# Mutating an antibody Fv against TB7.3

The target is the biotinylated protein TB7.3 from *Mycobacterium tuberculosis*.

Target sequence: AEDVRAEIVASVLEVVVNEGDQIDKGDVVVLLESMKMEIPVLAEAAGTVSKVAVSVGDVIQAGDLIAVIS

Starting Fv, numbered sequentially along each chain: VH: QVQLVQSGAEVKKPGASVKVSCKGSGYIFAALSIHWVRQAPGQRLEWIGEIDPQDGETKYNQKFKGRVTLTVDISASTAYMELSSLRSEDTAVYYCARQLKRGGVRLLDIWGQGTLVTVSS VL: DVVMTQSPLSLPVTPGEPASISCRSSQSLLLSNGRNSLNWYLQKPGQSPQLLIYGASDRFSGVPDRFSGSGSGTDFTLKISRVEAEDVGVYYCMQADEDSGTFGQGTKVEIK

Folding the sequences together gives this model.
């Protein structure tokens, strides 16, 4: 299992995955924005998305959960 | 704003080399692969290759292997394509494009403006 | 190597009419997750290509809903439900295998 977490303060531009999706290593999970820079958040391992914890427009903090990959 | 900005047009003689640059801005450059694609006048788009900025791993269209070298400079957020032993049929517009992967599908979402390379005697 | 074949190569249309473009791959593009490694790009006159459809059927962000893609395996179709003047250009299908990429010949859509 992989917890996908924010590494910095950011807003959520796009949530690319849905719960139940089968994804591969390197797939985009979300696109974030911080300081006017797009930050793609990529899956580090293949799996099924078991939880999506964020929505477009959310402002999230370092350490906040974005998604769980099982 | 995410963009890729390429170097200006080049005129070269047969046998020379050309190096085209592609500077990324507005996103974490090292996070996503860069592809190179060319289009000769009146012809289809033709994939040249790709480079992963993190480790420098490259993949090339076999047609160009031996003549093309892809590199990156992470500190400058810039990718380079060098094509050697130029021939007149290498006259084309050369594009860089960044890759995303969505649902297992590799796609090219942002493209540079293109660089015209003219090879003439 | 994968060969991508488009038809028609030239498609004159009247504004407001539908358009349909076919793309055939010499090898199956079906992935194990049920999606296809097939994308559609539009190159408007004088511009760089832009992504329209990925995974055979998914519209990319900002692409109008008059564009739709369908097909699986080796046979794919791009449809434009009502062609507008801004839709003129050359449409390319592309296979996006992990180790390569191949474009079709292109289909030039123009107003007649």
């Amino acid at each position: 299992a992989e917890d996908v977490r924010a590494e910095i303060v950011a807003s959520v531009l796009e949530v690319v995955v849905n719960e139940g999706d089968q994804i591969d290593k390197g797939d985009v999970v979300v696109l974030l924005e911080s300081m006017k820079m797009e930050i793609p958040v990529l899956a580090e391992a293949a799996g099924t998305v078991s939880k999506v914890a964020v929505s477009v427009g959310d402002v999230i903090q370092a350490g906040d959960l974005i998604a769980v990959i099982s | 704003q995410v963009q890729l900005v390429q170097s200006g047009a080049e005129v070269k003689k047969p046998g020379a080399s050309v190096k085209v640059s592609c500077k990324g801005s507005g996103y974490i450059f090292a996070a996503l692969s860069i592809h190179w694609v060319r289009q000769a006048p009146g012809q289809r788009l033709e994939w040249i290759g790709e480079i992963d900025p993190q480790d420098g791993e490259t993949k090339y269209n076999q047609k160009f292997k031996g003549r093309v070298t892809l590199t990156v400079d992470i500190s400058a957020s810039t990718a380079y394509m060098e094509l050697s032993s130029l021939r007149s049929e290498d006259t084309a517009v050369y594009y860089c494009a960044r890759q995303l992967k969505r649902g297992g599908v590799r796609l090219l979402d942002i493209w540079g403006q293109g660089t015209l390379v003219t090879v003439s005697s | 190597d994968v060969v991508m074949t488009q038809s028609p190569l030239s498609l004159p249309v009247t504004p407001g009419e539908p358009a349909s473009i076919s793309c055939r791959s010499s090898q199956s593009l079906l992935l194990s997750n049920g999606r296809n490694s097939l994308n559609w790009y539009l190159q408007k006159p004088g511009q760089s290509p832009q992504l329209l459809i990925y995974g055979a059927s998914d519209r990319f962000s900002g692409v109008p809903d008059r564009f739709s893609g369908s097909g699986s395996g080796t046979d794919f179709t791009l449809k434009i439900s009502r062609v507008e003047a801004e839709d003129v250009g050359v449409y390319y299908c592309m296979q996006a295998d992990e180790d390569s990429g191949t474009f079709g010949q292109g289909t030039k859509v123009e107003i007649k």

All structures and binding effects here are computed, and experiments would be needed to confirm them.

## Design 1: VH Ala31 to Tyr, VL Asp58 to Asn

Mutating VH Ala31 to Tyr and VL Asp58 to Asn leaves predicted affinity about the same. Like alanine, tyrosine only grazes target Pro40 and Leu42, and VL position 58 has no lasting contact either way. Elsewhere, VL gains polar contacts with target Asp21 and Glu14, while VH Ile28 loses its packing against target Ile39. The starting Fv remains the current lead.

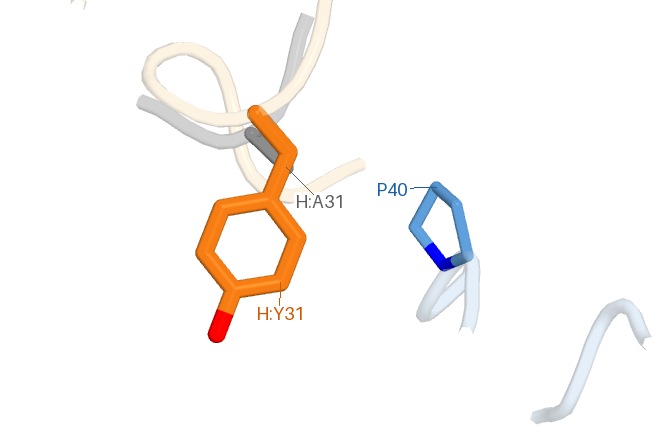
VH Ala31 to Tyr near target Pro40, with the old side chain gray, the new one orange and the target blue. Dashes in these pictures mark polar contacts in a single prediction; the text follows the consensus of the predictions, so the two can differ.

## Design 2: VH Lys101 to His

With VH Lys101 to His, predicted affinity decreases sharply. This CDR-H3 lysine lies against target Gly26 and Asp27 and hydrogen bonds to the backbone of target Lys25. Histidine keeps the main-chain bond to target Val28 and adds a bond to Asp27, but loses the packing and the Lys25 bond. Reaching that backbone may require a long, flexible donor.

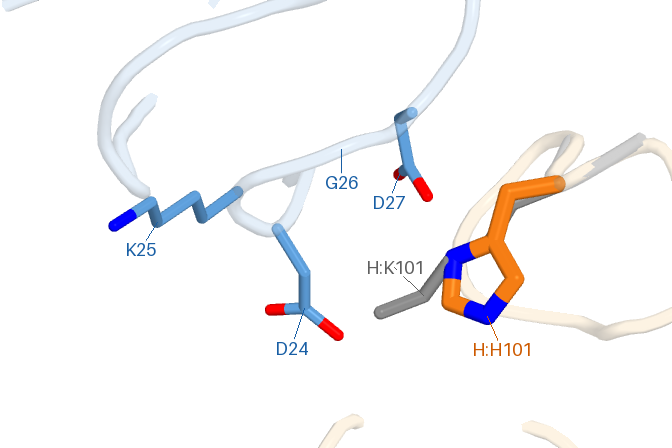
VH Lys101 to His beside target Asp24, Lys25, Gly26 and Asp27.

## Design 3: VH Tyr27 to Met, VL Asn33 to Thr

VH Tyr27 to Met with VL Asn33 to Thr has little effect on predicted affinity. Tyrosine rests against target Glu38, whereas methionine only brushes it and Met37. VH Ile28 trades its backbone bond to Glu38 for packing against Met37, and VL position 33 stays peripheral. Tyrosine's particular contact appears dispensable.

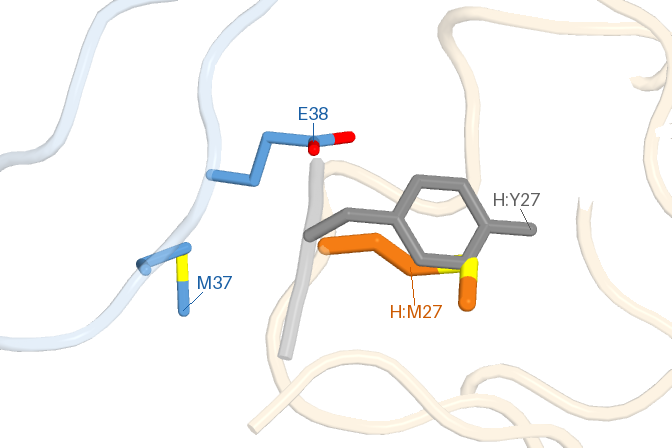
VH Tyr27 to Met beside target Met37 and Glu38.

## Design 4: VH Leu32 to Ile, VH Lys101 to Asn

Combining VH Leu32 to Ile and Lys101 to Asn greatly decreases predicted affinity. Of lysine's contacts, the shorter asparagine retains only the main-chain bond to target Val28. In CDR-H1, isoleucine sits more loosely on target Pro40, and VH Tyr27 and Ile28 also lose contacts. Either mutation could contribute.

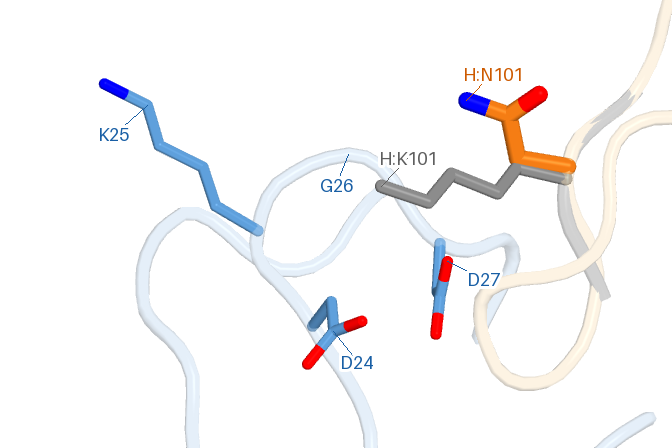
VH Lys101 to Asn with the target loop from Asp24 to Asp27.

## Design 5: VH Tyr27 to Lys, VH Gly103 to Asn

VH Tyr27 to Lys and Gly103 to Asn bring a large decrease in predicted affinity. Previously, tyrosine leaned on target Glu38 and glycine skimmed target Asp27. The mutant cannot be placed reliably on the target, so its contacts offer no explanation.

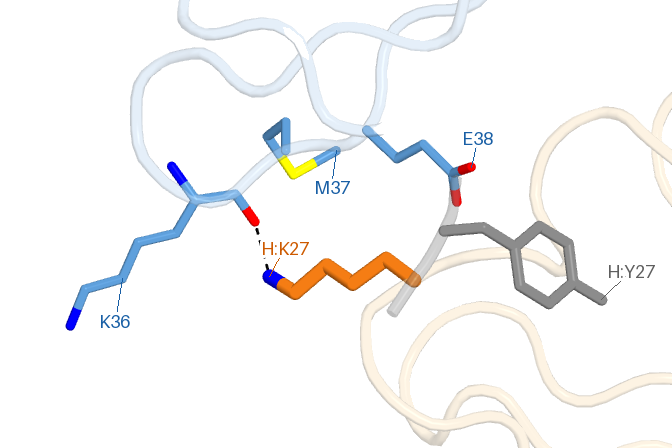
VH Tyr27 to Lys with target Lys36, Met37 and Glu38, the old binder superimposed on the new pose.

## Design 6: VH Ile28 to Asn, VH Lys101 to Leu

When VH Ile28 to Asn accompanies VH Lys101 to Leu, predicted affinity decreases steeply. Leucine preserves the packing against target Gly26 and Asp27, but its hydrocarbon side chain cannot hydrogen bond to target Lys25. Asparagine gives up packing with target Ile39, as does VH Leu100 with target Val28. The effects of these losses cannot be separated.

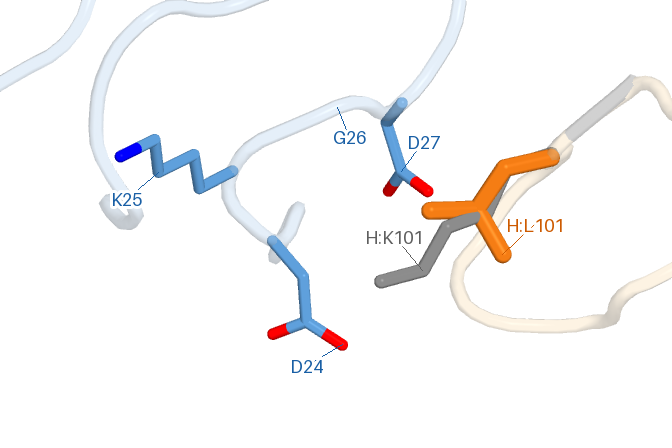
VH Lys101 to Leu beside target Asp24 through Asp27.

## Design 7: VH Ile28 to Pro, VL Ala96 to Leu

With VH Ile28 to Pro and VL Ala96 to Leu, predicted affinity increases slightly. Proline still sits against target Ile39, but it has no backbone NH, and the main-chain bond to target Glu38 disappears. VH Tyr27 also loosens from Glu38, and VL position 96 has no stable target contact before or after. The contacts do not explain the gain. Both mutations enter the current lead.

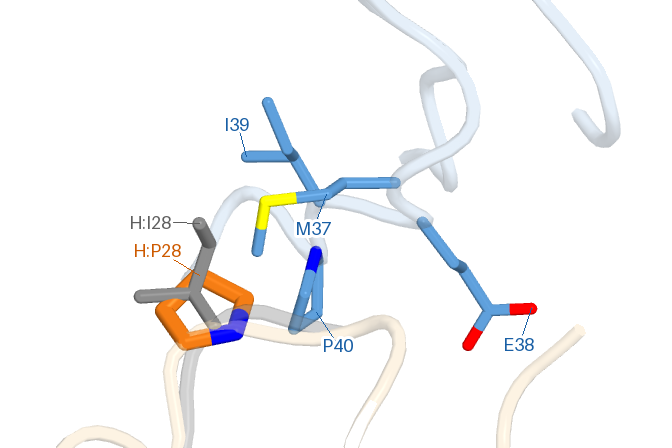
VH Ile28 to Pro along target Met37, Glu38, Ile39 and Pro40.

## Design 8: VH Pro28 to Trp, VH Gly103 to Lys

VH Pro28 to Trp plus Gly103 to Lys leaves predicted affinity essentially unchanged. Tryptophan covers target Met37 as well as Ile39, while lysine makes only glancing contacts, including with target Asp21 and Asp27. Touching more of the target need not improve a design, and neither mutation is kept.

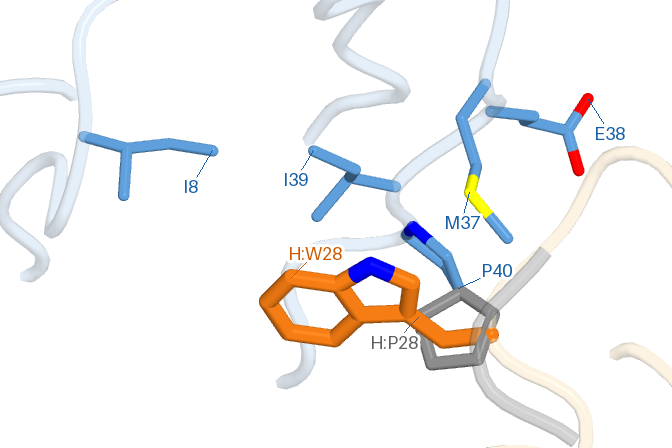
VH Pro28 to Trp with target Ile8 and Met37 through Pro40.

## Design 9: VH Tyr27 to His

VH Tyr27 to His decreases predicted affinity markedly. Both rings touch target Met37 and Glu38 only lightly, so the contacts leave this unexplained. Since methionine is tolerated, a large, mostly nonpolar side chain may help support CDR-H1 itself.

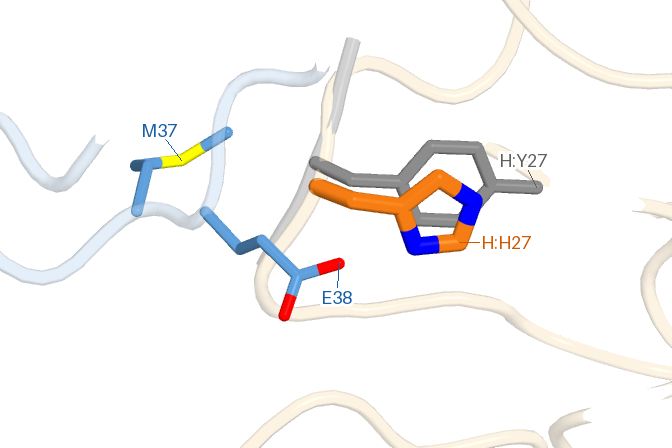
VH Tyr27 to His near target Met37 and Glu38.

## Design 10: VH Gln54 to Glu, VH Leu100 to Met

After VH Gln54 to Glu and Leu100 to Met, predicted affinity increases. Methionine rests on target Val28 as leucine does, and position 54 in CDR-H2 makes no persistent contact in either form. The flexible methionine might fit this hydrophobic spot better, but the contacts reveal no difference and neither mutation is tested alone. The current lead takes both.

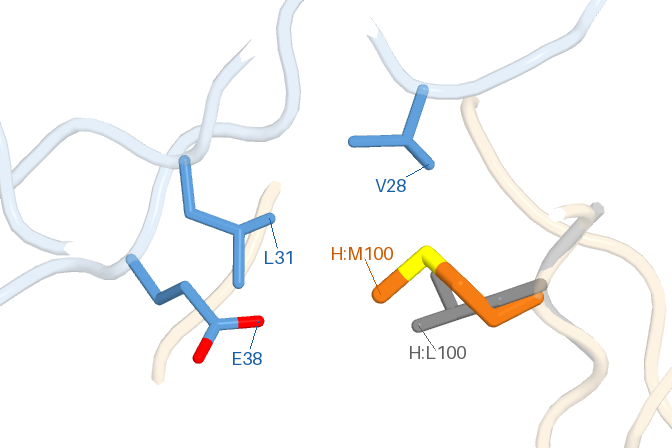
VH Leu100 to Met with target Val28, Leu31 and Glu38.

## Design 11: VH Tyr27 to Glu

Mutating VH Tyr27 to Glu causes a large decrease in predicted affinity. Tyrosine's light contact with target Met37 and Glu38 gives way to an uncertain binding arrangement. Repulsion from Glu38 is conceivable, but histidine and the lysine-containing design also fare badly, suggesting that lost nonpolar bulk matters.

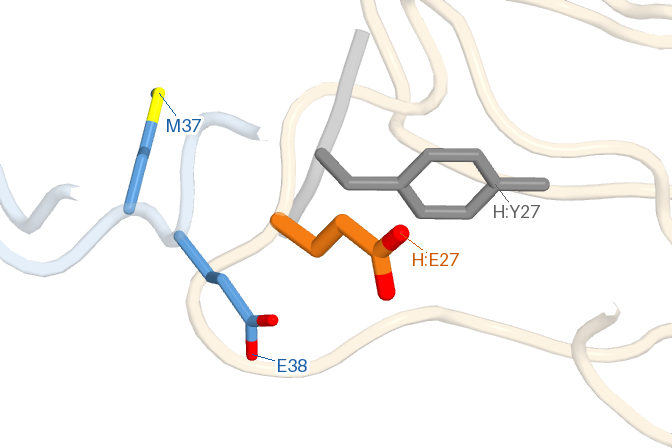
VH Tyr27 to Glu with target Met37 and Glu38.

## Design 12: VH Pro28 to Thr, VH Met100 to Leu

With VH Pro28 to Thr and Met100 to Leu, predicted affinity holds roughly steady. Proline only skims the target in the current lead, whereas threonine hydrogen bonds to the backbone of target Glu38 through both main chain and side chain. Leucine keeps the contact with target Val28. The mutations may offset each other or both be neutral, and neither is adopted.

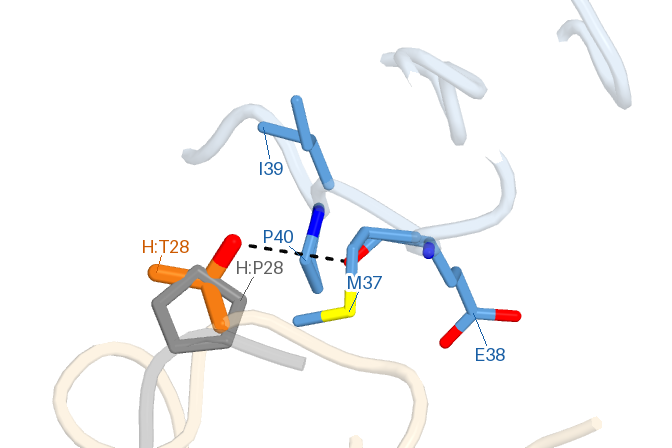
VH Pro28 to Thr along target Met37 through Pro40.

## Design 13: VH Tyr27 to His

Applied to the updated current lead, VH Tyr27 to His decreases predicted affinity. Contact with target Met37 and Glu38 is again marginal for both rings, and VH Leu32 even gains packing with target Leu42. The repeated loss suggests a role for tyrosine beyond direct contact.

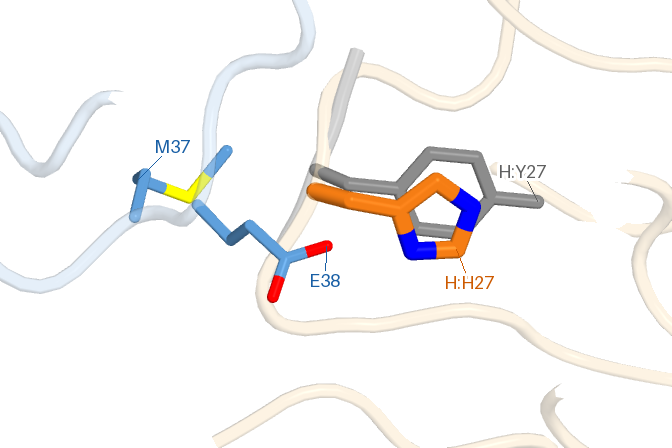
VH Tyr27 to His beside target Met37 and Glu38.

## Design 14: VH Gly104 to Ser

VH Gly104 to Ser increases predicted affinity. Glycine offers only a backbone hydrogen bond to target Asp27. Serine keeps it and adds side-chain bonds to target Asp24 and Asp27. A small hydroxyl suits these neighboring carboxylates, which probably accounts for the gain. Ser104 joins the current lead.

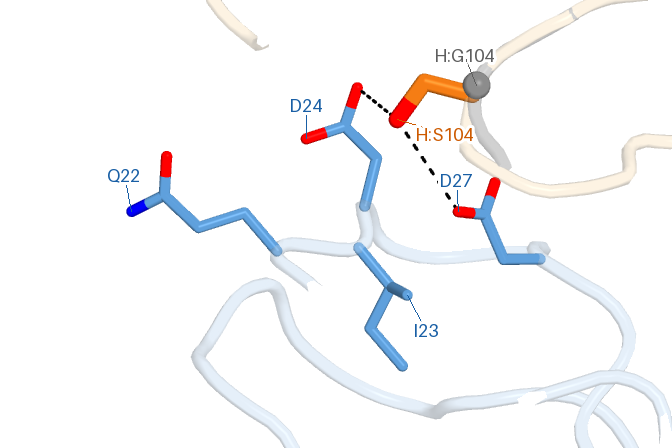
VH Gly104 to Ser with target Gln22, Ile23, Asp24 and Asp27.

## Design 15: VH Met100 to Ser, VH Lys101 to His

Pairing VH Met100 to Ser with Lys101 to His decreases predicted affinity sharply. Serine scarcely reaches target Val28. Histidine lies against target Gly26 and Asp27 this time, yet again misses the Lys25 backbone. VH Pro28 and Leu32 also lose their packing around target Pro40, so the disturbance extends beyond CDR-H3.

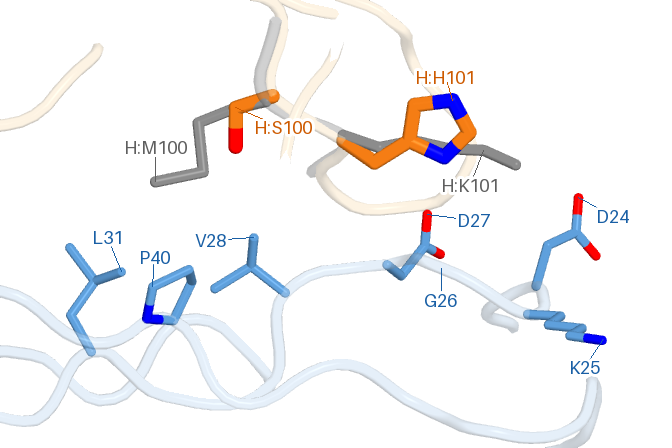
VH Met100 to Ser and Lys101 to His with target Asp24 through Val28, Leu31 and Pro40.

## Design 16: VH Lys101 to Tyr, VH Gly103 to Trp

For VH Lys101 to Tyr with Gly103 to Trp, the decrease in predicted affinity is large. Both original residues lie by the target loop containing Asp27, but the mutant has no trustworthy placement. Two bulky rings may crowd this region, though the uncertain structure cannot establish that.

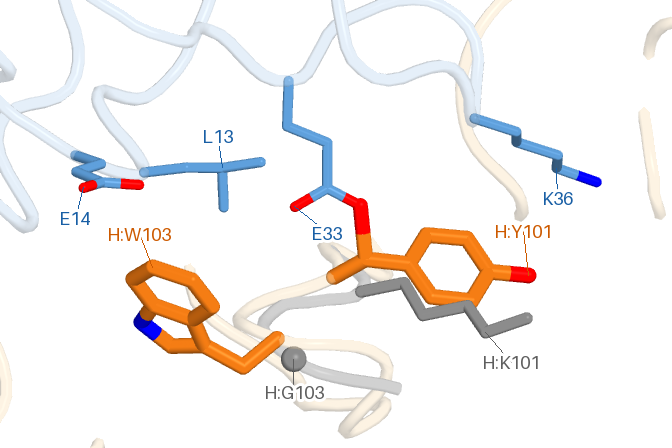
VH Lys101 to Tyr and Gly103 to Trp with target Leu13, Glu14, Glu33 and Lys36, the old binder superimposed on the new pose.

## Design 17: VH Tyr27 to Trp, VH Lys101 to Gln

VH Tyr27 to Trp and Lys101 to Gln leave predicted affinity about level. Tryptophan grazes target Met37 and Glu38 as tyrosine does. Glutamine reproduces lysine's contacts, including the bond to the target Lys25 backbone, and bonds to target Asp27, while VH Ser104 loses its side-chain bond there. This suggests that reach and hydrogen bonding matter more than charge at VH position 101. The current lead stands.

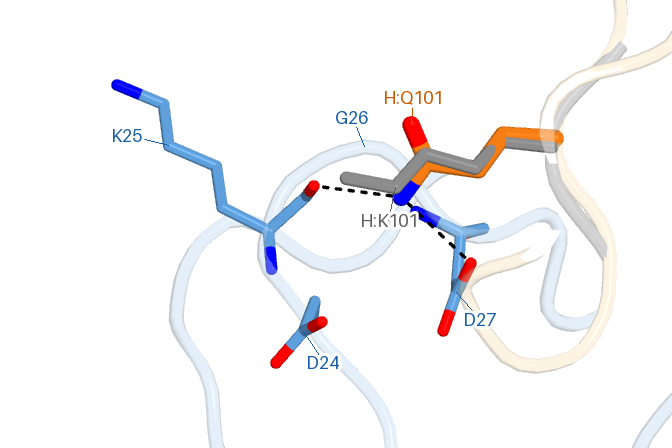
VH Lys101 to Gln beside target Asp24, Lys25, Gly26 and Asp27.

## What the predictions favor

Design 14 is the best overall, with a confidently modelled interface and predicted affinity far above the start. It carries VH Ile28 to Pro, Gln54 to Glu, Leu100 to Met and Gly104 to Ser, plus VL Ala96 to Leu.

Its sequence: VH: QVQLVQSGAEVKKPGASVKVSCKGSGYPFAALSIHWVRQAPGQRLEWIGEIDPEDGETKYNQKFKGRVTLTVDISASTAYMELSSLRSEDTAVYYCARQMKRGSVRLLDIWGQGTLVTVSS VL: DVVMTQSPLSLPVTPGEPASISCRSSQSLLLSNGRNSLNWYLQKPGQSPQLLIYGASDRFSGVPDRFSGSGSGTDFTLKISRVEAEDVGVYYCMQLDEDSGTFGQGTKVEIK

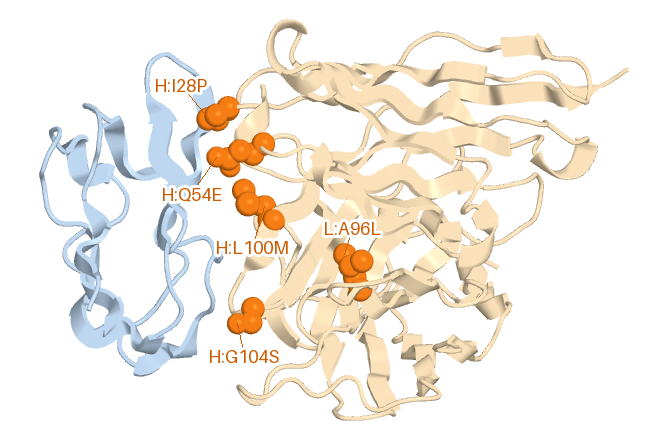
The whole final complex, with the target pale blue, the binder pale orange and side chains that differ from the start as orange spheres.

The predictions favor an interface carried by VH. In CDR-H3, they prefer a hydrophobic Met or Leu at 100 against target Val28, a long donor such as Lys or Gln at 101 reaching the target Lys25 backbone, and Ser at 104 for target Asp24 and Asp27. VH Arg102, never varied, forms a salt bridge with target Glu14 and rests on Val16.

At a second patch, target Glu38 receives a salt bridge from VH Arg98, a backbone bond from VH Gly26 and packing from VH Val2, although the like-charged VH Asp109 sits nearby. VH Pro28 and Leu32 supply nonpolar cover for target Ile39 and Pro40, with position 28 accepting varied side chains. VH position 27 appears to need a large, mostly nonpolar residue despite its slight contact.

The predictions argue against histidine or charged residues at VH 27, and against any VH 101 side chain that gives up the bond to target Lys25.